# Designing a nanobody against a DUF3081 protein

The target is a DUF3081 domain-containing protein from Thalassotalea, possibly just one domain of it. The binder is a nanobody, numbered sequentially along its chain.

Target sequence: MKLNKHLLVFNHIISHGEHKDGKYWLENLSAWHDLDGYTCFLGYKDLVMTIYFHNRFNFDYQDKQTLEKFHRIIERYELDAHE

Starting nanobody: QVQLQESGGGLVQAGGSLRLSCAASGRTLSTFSMGWFRQAPGTEREFVAAIKGSNDYTYYADSVKGRFTISIDKAKNTVYLQMNSLKPEDTAVYYCAAMDTSPNVPAETYWGQGTQVTVSS

The two are predicted to dock like this:
């Protein structure tokens, strides 16, 4: 899986989202950092995607439907090209 | 709430080893990132190592890779930092840190009180 779109969406949420409770929120997505200050999290409902250096990642979720919806949300996410 | 209690610090000679422990109470660690930070006098607190309770994934600061190992014992609700080949530059107060990474809770970092590690030449 290529992570380019995920990182673009992450940066978009950090830039345009509401900062609340240690996270940035935009629409149905959240974004924040792990303890090290540079590992990235994307949240969607009870799903958390963790993005490490060198295109490594992990998903934590309970329902496979949630993961499938998350993939579609990221794939279809409209980004501001002027960012 | 989660409470963190560090132990295992002390005085050790260069080249020696120490094992730090961080006992967590109040919550189980399965959704937490757990980590160690350190702070030497006159410096900012710096990241040392972290482990994810959900899948035991670990990551380390470059300065400690190959010498330090973080691990977790979920049955004892305890995180360890095995520190080998210690150098005087490792002298610092070591802090245990925890953050619940669940999507529906605040991203707050909980800290222990710290344990002193002193590495003599």
């Amino acid at each position: 899986m290529k992570l380019n779109k995920h990182l673009l969406v992450f940066n978009h949420i950090i830039s345009h989202g509401e900062h609340k409770d240690g996270k940035y929120w935009l629409e149905n997505l959240s974004a924040w950092h792990d303890l090290d200050g540079y590992t990235c999290f994307l949240g969607y409902k009870d799903l958390v995607m963790t993005i490490y250096f060198h295109n490594r990642f992990n998903f934590d979720y309970q329902d496979k439907q949630t993961l499938e919806k998350f993939h579609r949300i990221i794939e279809r996410y409209e980004l501001d090209a002027h960012e | 709430q989660v409470q963190l209690q560090e132990s295992g610090g002390g005085l050790v000679q260069a080249g020696g080893s120490l094992r730090l422990s961080c006992a967590a109470s109040g919550r189980t660690l399965s959704t937490f990132s757990m980590g160690w930070f350190r702070q030497a006098p006159g410096t900012e607190r710096e990241f040392v190592a972290a482990i994810k309770g959900s899948n035991d994934y670990t990551y380390y600061a470059d300065s400690v890779k190959g010498r330090f190992t973080i691990s977790i014992d979920k049955a004892k609700n305890t995180v360890y930092l095995q520190m080998n080949s210690l150098k005087p530059e490792d002298t610092a107060v070591y802090y245990c840190a925890a953050m619940d990474t669940s999507p529906n809770v605040p991203a707050e970092t909980y800290w222990g009180q710290g344990t002193q590690v002193t590495v003599s030449s």

The site combines strands bearing K23, W32, F41 and Y52 with loops bearing D21, D34, L35 and D36. The nanobody meets it with its three binding loops, CDR1 to CDR3, and part of its framework. All structures and outcomes here are predictions, with no binding measurements behind them.

Each mutant is made from the running best and compared with it.

## G35Y

The binder's G35, in CDR1, only grazes the target's L35. What happens with a tyrosine there?

The mutant ranks lower, and the model finds no dependable pose. Glycine has no side chain, so a ring may crowd the space that the target's leucine occupies.

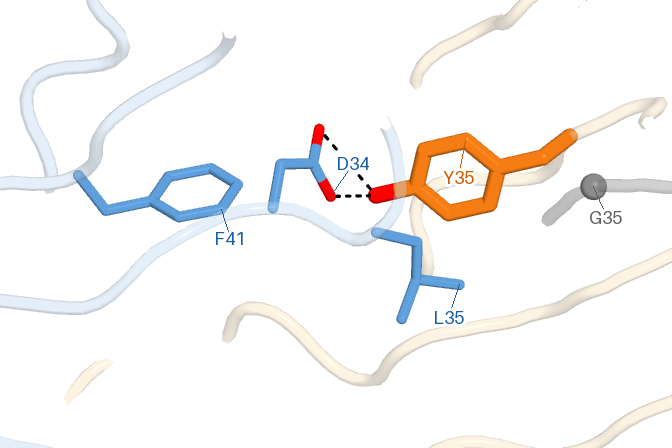
G35Y near the target's D34, L35 and F41, with the old side chain gray, the new one orange and target residues blue. The close-ups each come from a single predicted structure, whose polar contacts are dashed; a bond that most other predictions lack is treated as absent in the text.

## G35M/M99R

The same glycine becomes methionine, while CDR3's M99, which lies against the target's D34 and L35, becomes arginine. How does the pair fare?

Predicted binding is far weaker, with no reliable placement. Crowding or a charge beside the leucine could each be responsible.

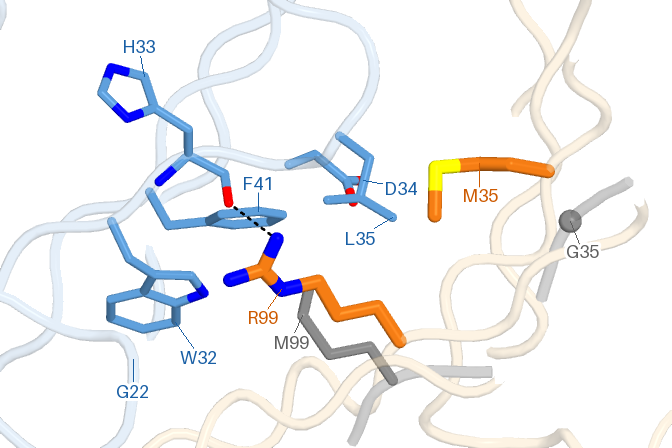
G35M/M99R near the target's W32, D34, L35 and F41.

## D100E

The binder's D100, in CDR3, has no lasting target contact. Does lengthening it to glutamate matter?

Computed binding goes down. E100 also stays off the target, but the binder's Y59 loses its hydrogen bond to D34, and its P103 leaves K45. The effect seems indirect, perhaps through loop shape.

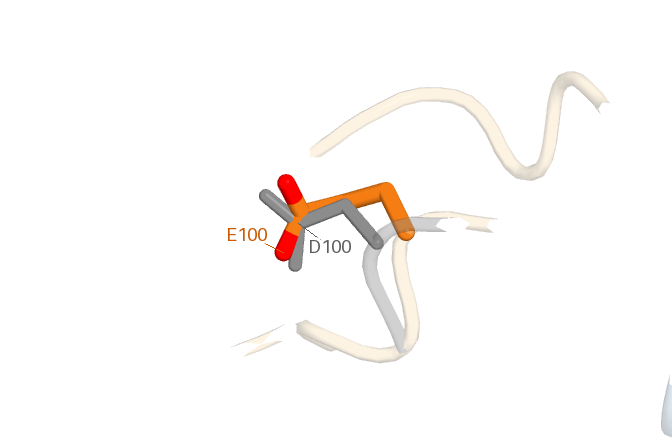
D100E, with no target residue near enough to be drawn.

## S33I/M99Y

CDR1's S33 hydrogen-bonds to the target's D34 and, like the binder's M99, touches L35. What do isoleucine and tyrosine do in their places?

The mutant is far less likely to bind, by the model, and its pose is uncertain. Isoleucine cannot make serine's side-chain bond and both replacements add bulk, so either may be at fault.

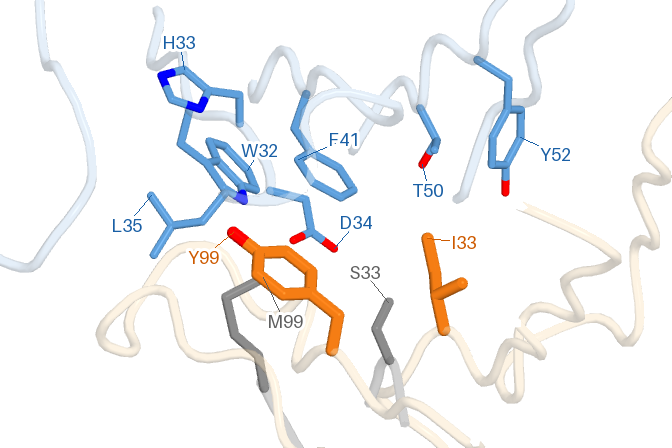
S33I/M99Y near the target's D34, L35, F41 and Y52.

## K52H/Y59P

In CDR2, K52 brushes the target's D34, F41, T50, Y52 and D60, while Y59 hydrogen-bonds to D34 and rests on D36 and Y52. How do histidine and proline compare?

This mutant ranks higher and becomes the running best. H52 has no steady contact, P59 keeps only D36, and the framework's F47 now reaches the target's L35. Smaller residues may let that target loop settle against the nanobody, though neither change can be credited separately here.

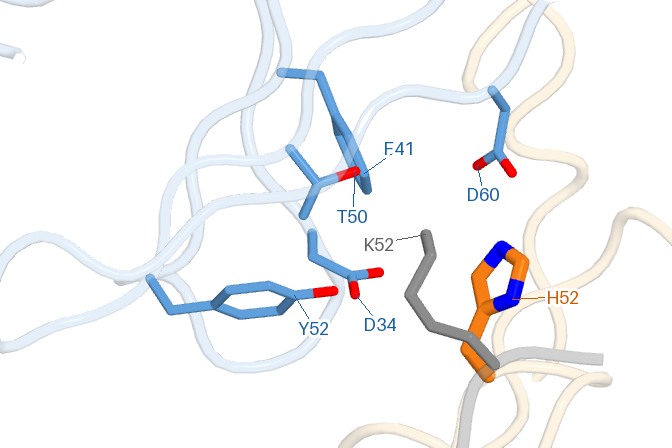
K52H near the target's D34, F41, T50, Y52 and D60.

## P103N

CDR3's P103 bonds through its backbone to the target's K23 and leans on D46 and V48. What does asparagine make of this spot?

Predicted binding is much stronger, and the change is carried forward. N103 keeps the backbone bond, hydrogen-bonds to the target's S30 and the backbone of K45, and nestles against W32 and G43. Its amide can both donate and accept hydrogen bonds, probably satisfying polar groups that proline cannot.

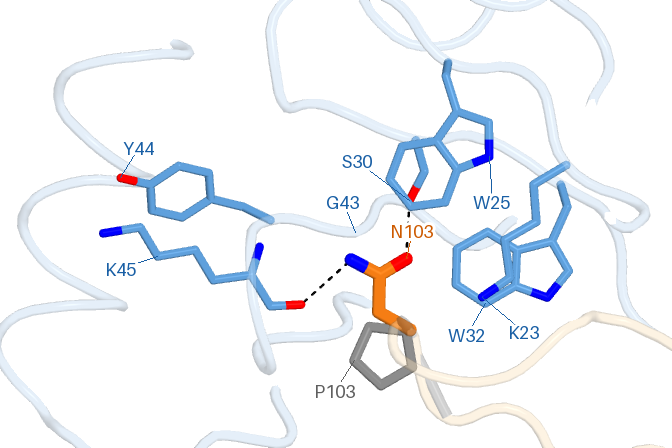
P103N near the target's K23, S30, W32, G43 and K45.

## S54E/N103V

CDR2's S54, which skims the target's D60, becomes glutamate, and N103, bonded to S30 and K45, becomes valine. Where does that leave the design?

It ranks far lower. E54 finds no steady partner. V103 keeps the K23 backbone bond and packs among the target's W25, W32, G43, K45 and D46, while the binder's A107 leaves W32. Losing the amide's bonds is a likely cost, though an acid near D60 could contribute.

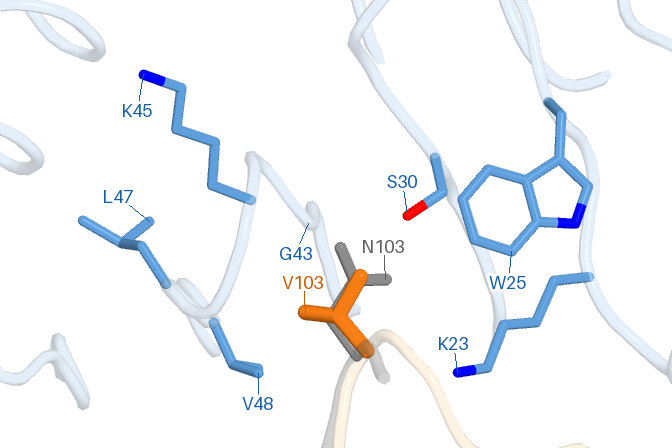
N103V near the target's K23, W25, S30, G43 and K45.

## N104L

CDR3's N104 makes only glancing contact with the target's K23. How does leucine do?

Computed binding drops sharply, and no trustworthy pose emerges. The old residue's sparse contacts do not explain this.

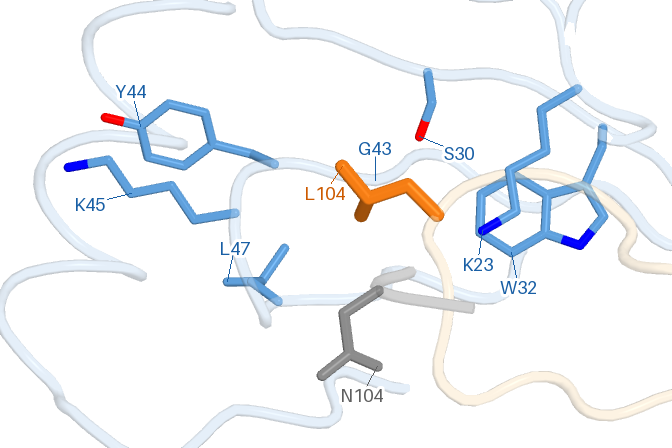
N104L overlaid on the running best's pose, near the target's K23, W32 and K45.

## N103D

The binder's N103 hydrogen-bonds to the target's S30 and K45 backbone. What follows from using aspartate, similar in shape but charged?

Predicted binding is much weaker, and the model cannot place the nanobody with confidence. Aspartate's side chain cannot donate hydrogen bonds, and its charge may be unwelcome near the target's D46.

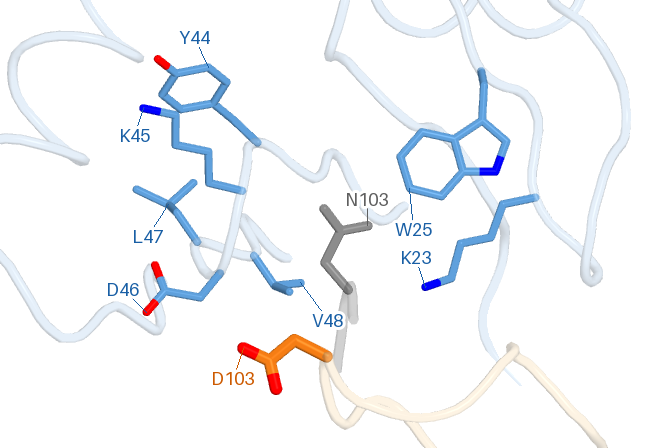
N103D overlaid on the running best's pose, near the target's K23, K45 and D46.

## N103Y

Besides making those bonds, N103 sits against the target's W32 and G43. What about tyrosine?

The mutant ranks far lower. Y103 retains the K23 backbone bond but otherwise just rests on the target's K45 and D46. The ring is probably too large for asparagine's niche.

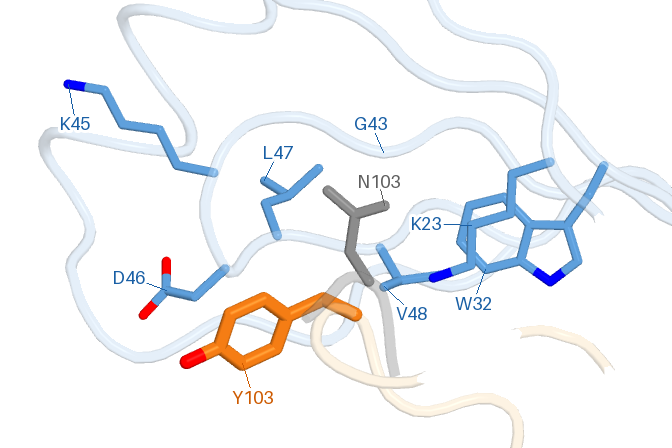
N103Y near the target's K23, W32, K45 and D46.

## N55L/N103Q

CDR2's N55, hydrogen-bonded to the target's Y52, becomes leucine, while N103, bonded to S30 and K45, lengthens to glutamine. Which way does the prediction move?

Computed binding goes down. L55 trades its bond for packing on the target's T50, Y52 and N58. Q103 still bonds to K23 and S30 but not to the K45 backbone, and the binder's H52 loses a contact it had picked up with F41. Either missing bond could matter.

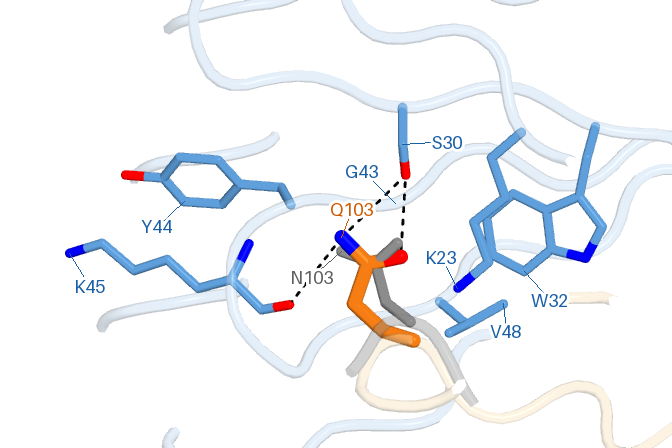
N103Q near the target's K23, S30, G43 and K45.

## P59Y

The binder's P59 rests on the target's D36. What does restoring the original tyrosine do?

By the model, the nanobody is far less likely to bind. The pose shifts, Y59 lands on the target's Y38 and F53, and the binder's F47 and H52 lose L35 and F41 respectively. With H52 present, compact proline appears important for seating the binder.

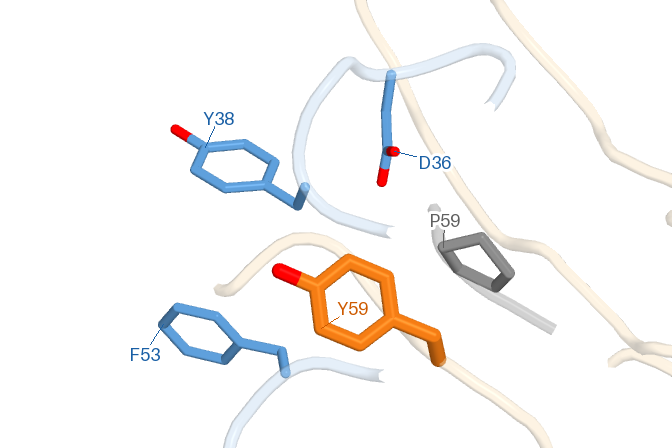
P59Y near the target's D36, Y38 and F53.

## M99K/N103P

The binder's M99, against the target's D34 and L35, becomes lysine, and N103, bonded to S30 and K45, returns to proline. What is the result?

Predicted binding is far weaker. K99 bonds to the target's H33 backbone and still touches L35, while P103 returns to D46 and V48. Undoing the earlier gain at 103 could account for this, so lysine's own effect is unclear.

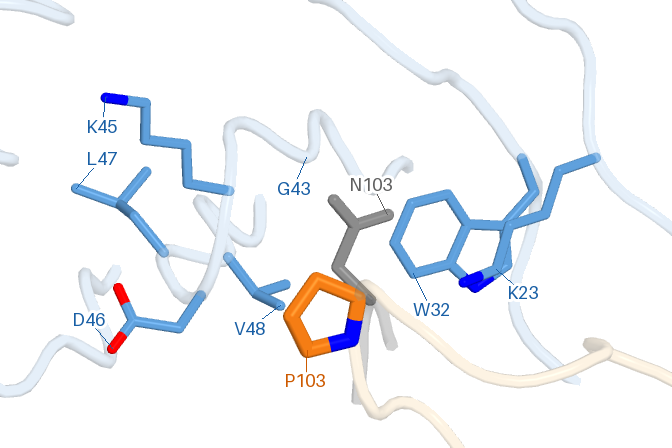
N103P near the target's K23, D46 and V48.

## Y57E/A107S

CDR2's Y57 lies against the target's Y52. CDR3's A107 pairs backbone to backbone with the target's D21 and touches G22, K23 and W32. How are glutamate and serine received?

The mutant ranks much lower and has no settled pose. One change removes an aromatic contact and the other puts a hydroxyl into close packing, and their effects cannot be separated.

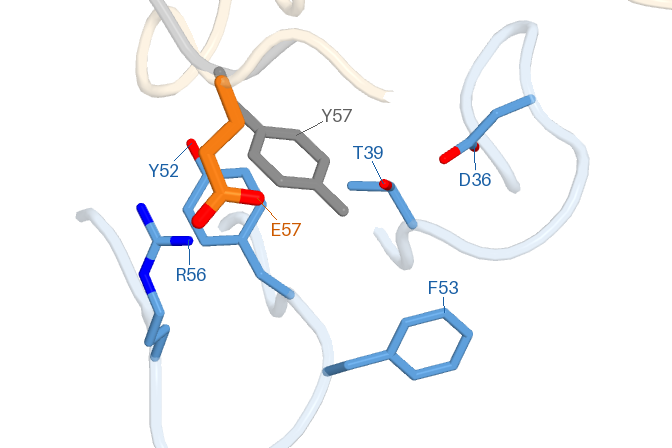
Y57E overlaid on the running best's pose, near the target's D36, Y52 and R56.

## S102D

CDR3's S102 bonds to the target's K23 through its backbone. Does the side chain matter, if it becomes aspartate?

Computed binding falls steeply, leaving no credible pose. Aspartate has the same backbone atoms, so its charge or size may disturb the loop's fit.

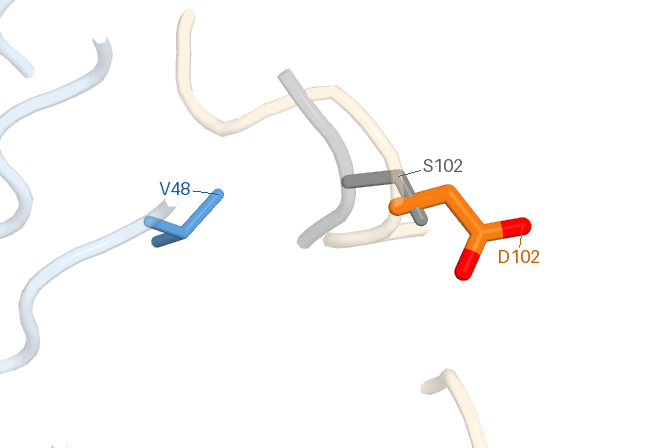
S102D overlaid on the running best's pose, near the target's V48.

## N55D/N104L

The binder's N55, bonded to the target's Y52, becomes aspartate, and N104, grazing K23, becomes leucine. What do they do together?

Predicted binding is stronger, making this the running best. D55 both bonds to and packs against Y52, L104 touches the target's D46, and the binder's N103 gains a further bond to K23. Aspartate may be a better acceptor for the tyrosine hydroxyl. Since N104L alone ranked far lower, leucine's effect seems to depend on D55, for reasons the contacts do not reveal. N55D alone is untested.

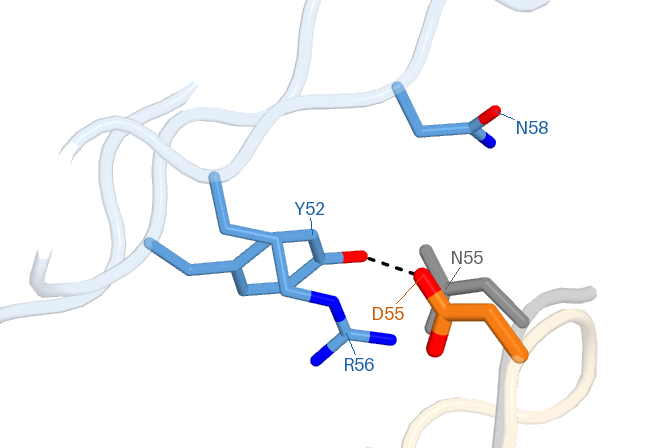
N55D near the target's Y52, R56 and N58.

## G35N/Y57W

The binder's G35, just touching the target's L35, becomes asparagine, and Y57, against the target's Y52, becomes tryptophan. How does this combination rank?

It ranks far lower, without a dependable pose. Both changes add bulk, and either might obstruct the fit.

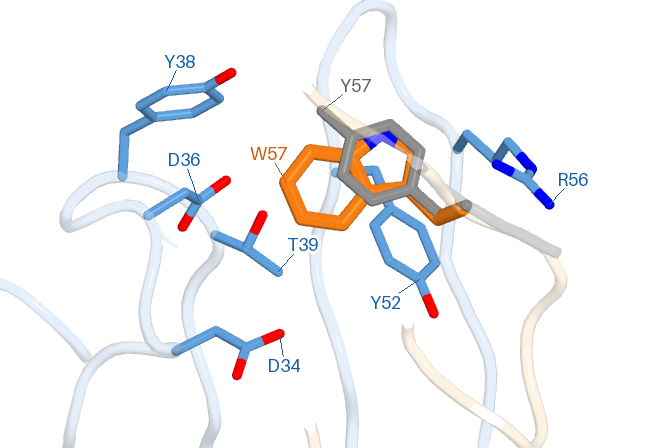
Y57W overlaid on the running best's pose, near the target's D36, Y52 and R56.

## Y57F

The binder's Y57 packs against the target's Y52. What happens when phenylalanine keeps the ring but omits the hydroxyl?

The mutant is much less likely to bind, by the model, and its placement is uncertain. The hydroxyl may matter, but with no target hydrogen bond seen for it, the contacts leave this unexplained.

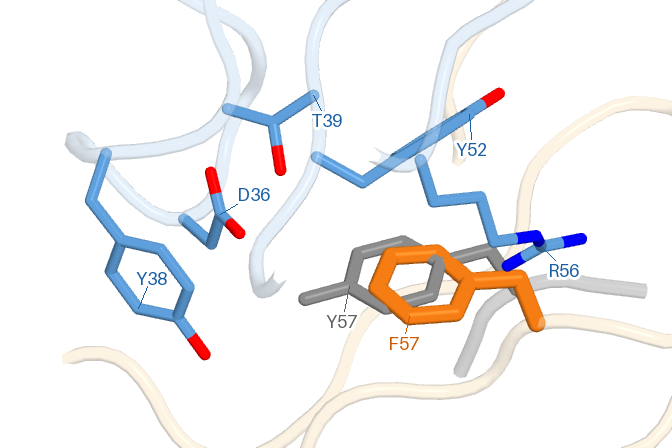
Y57F overlaid on the running best's pose, near the target's D36, T39 and Y52.

## What the target wants from a binder

The overall best design carries K52H/N55D/Y59P/P103N/N104L. It ranks far higher than the start, with a confidently predicted interface.

Final nanobody: QVQLQESGGGLVQAGGSLRLSCAASGRTLSTFSMGWFRQAPGTEREFVAAIHGSDDYTPYADSVKGRFTISIDKAKNTVYLQMNSLKPEDTAVYYCAAMDTSNLVPAETYWGQGTQVTVSS

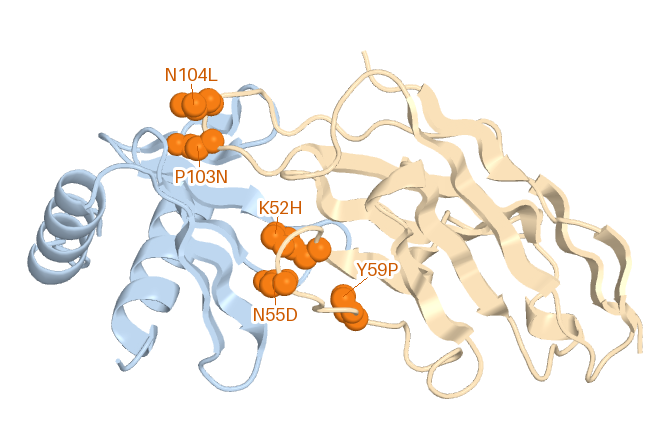
The final complex, with the target pale blue, the binder pale orange and the side chains that differ from the start as orange spheres.

The predictions favor a CDR3 whose backbone grips the target's K23 through positions 102, 103 and 105, and its D21 through A107. At 103 they favor asparagine, a short, neutral amide that reaches the target's S30 and K45 backbone. Proline, aspartate and tyrosine each rank far lower there.

Around the target's L35, they favor a largely nonpolar cradle of the binder's F37, F47, A97 and M99, with glycine kept at 35 and S33 bonding to the target's D34. In CDR2 they favor P59, alongside H52, to meet the target's D36, and Y57 and D55 to meet its Y52, with D55 supported only together with L104.

The predictions argue against a side chain at binder position 35, aspartate at 102, and replacing Y57. Even D100, which has no steady target contact, is favored over its near twin, glutamate.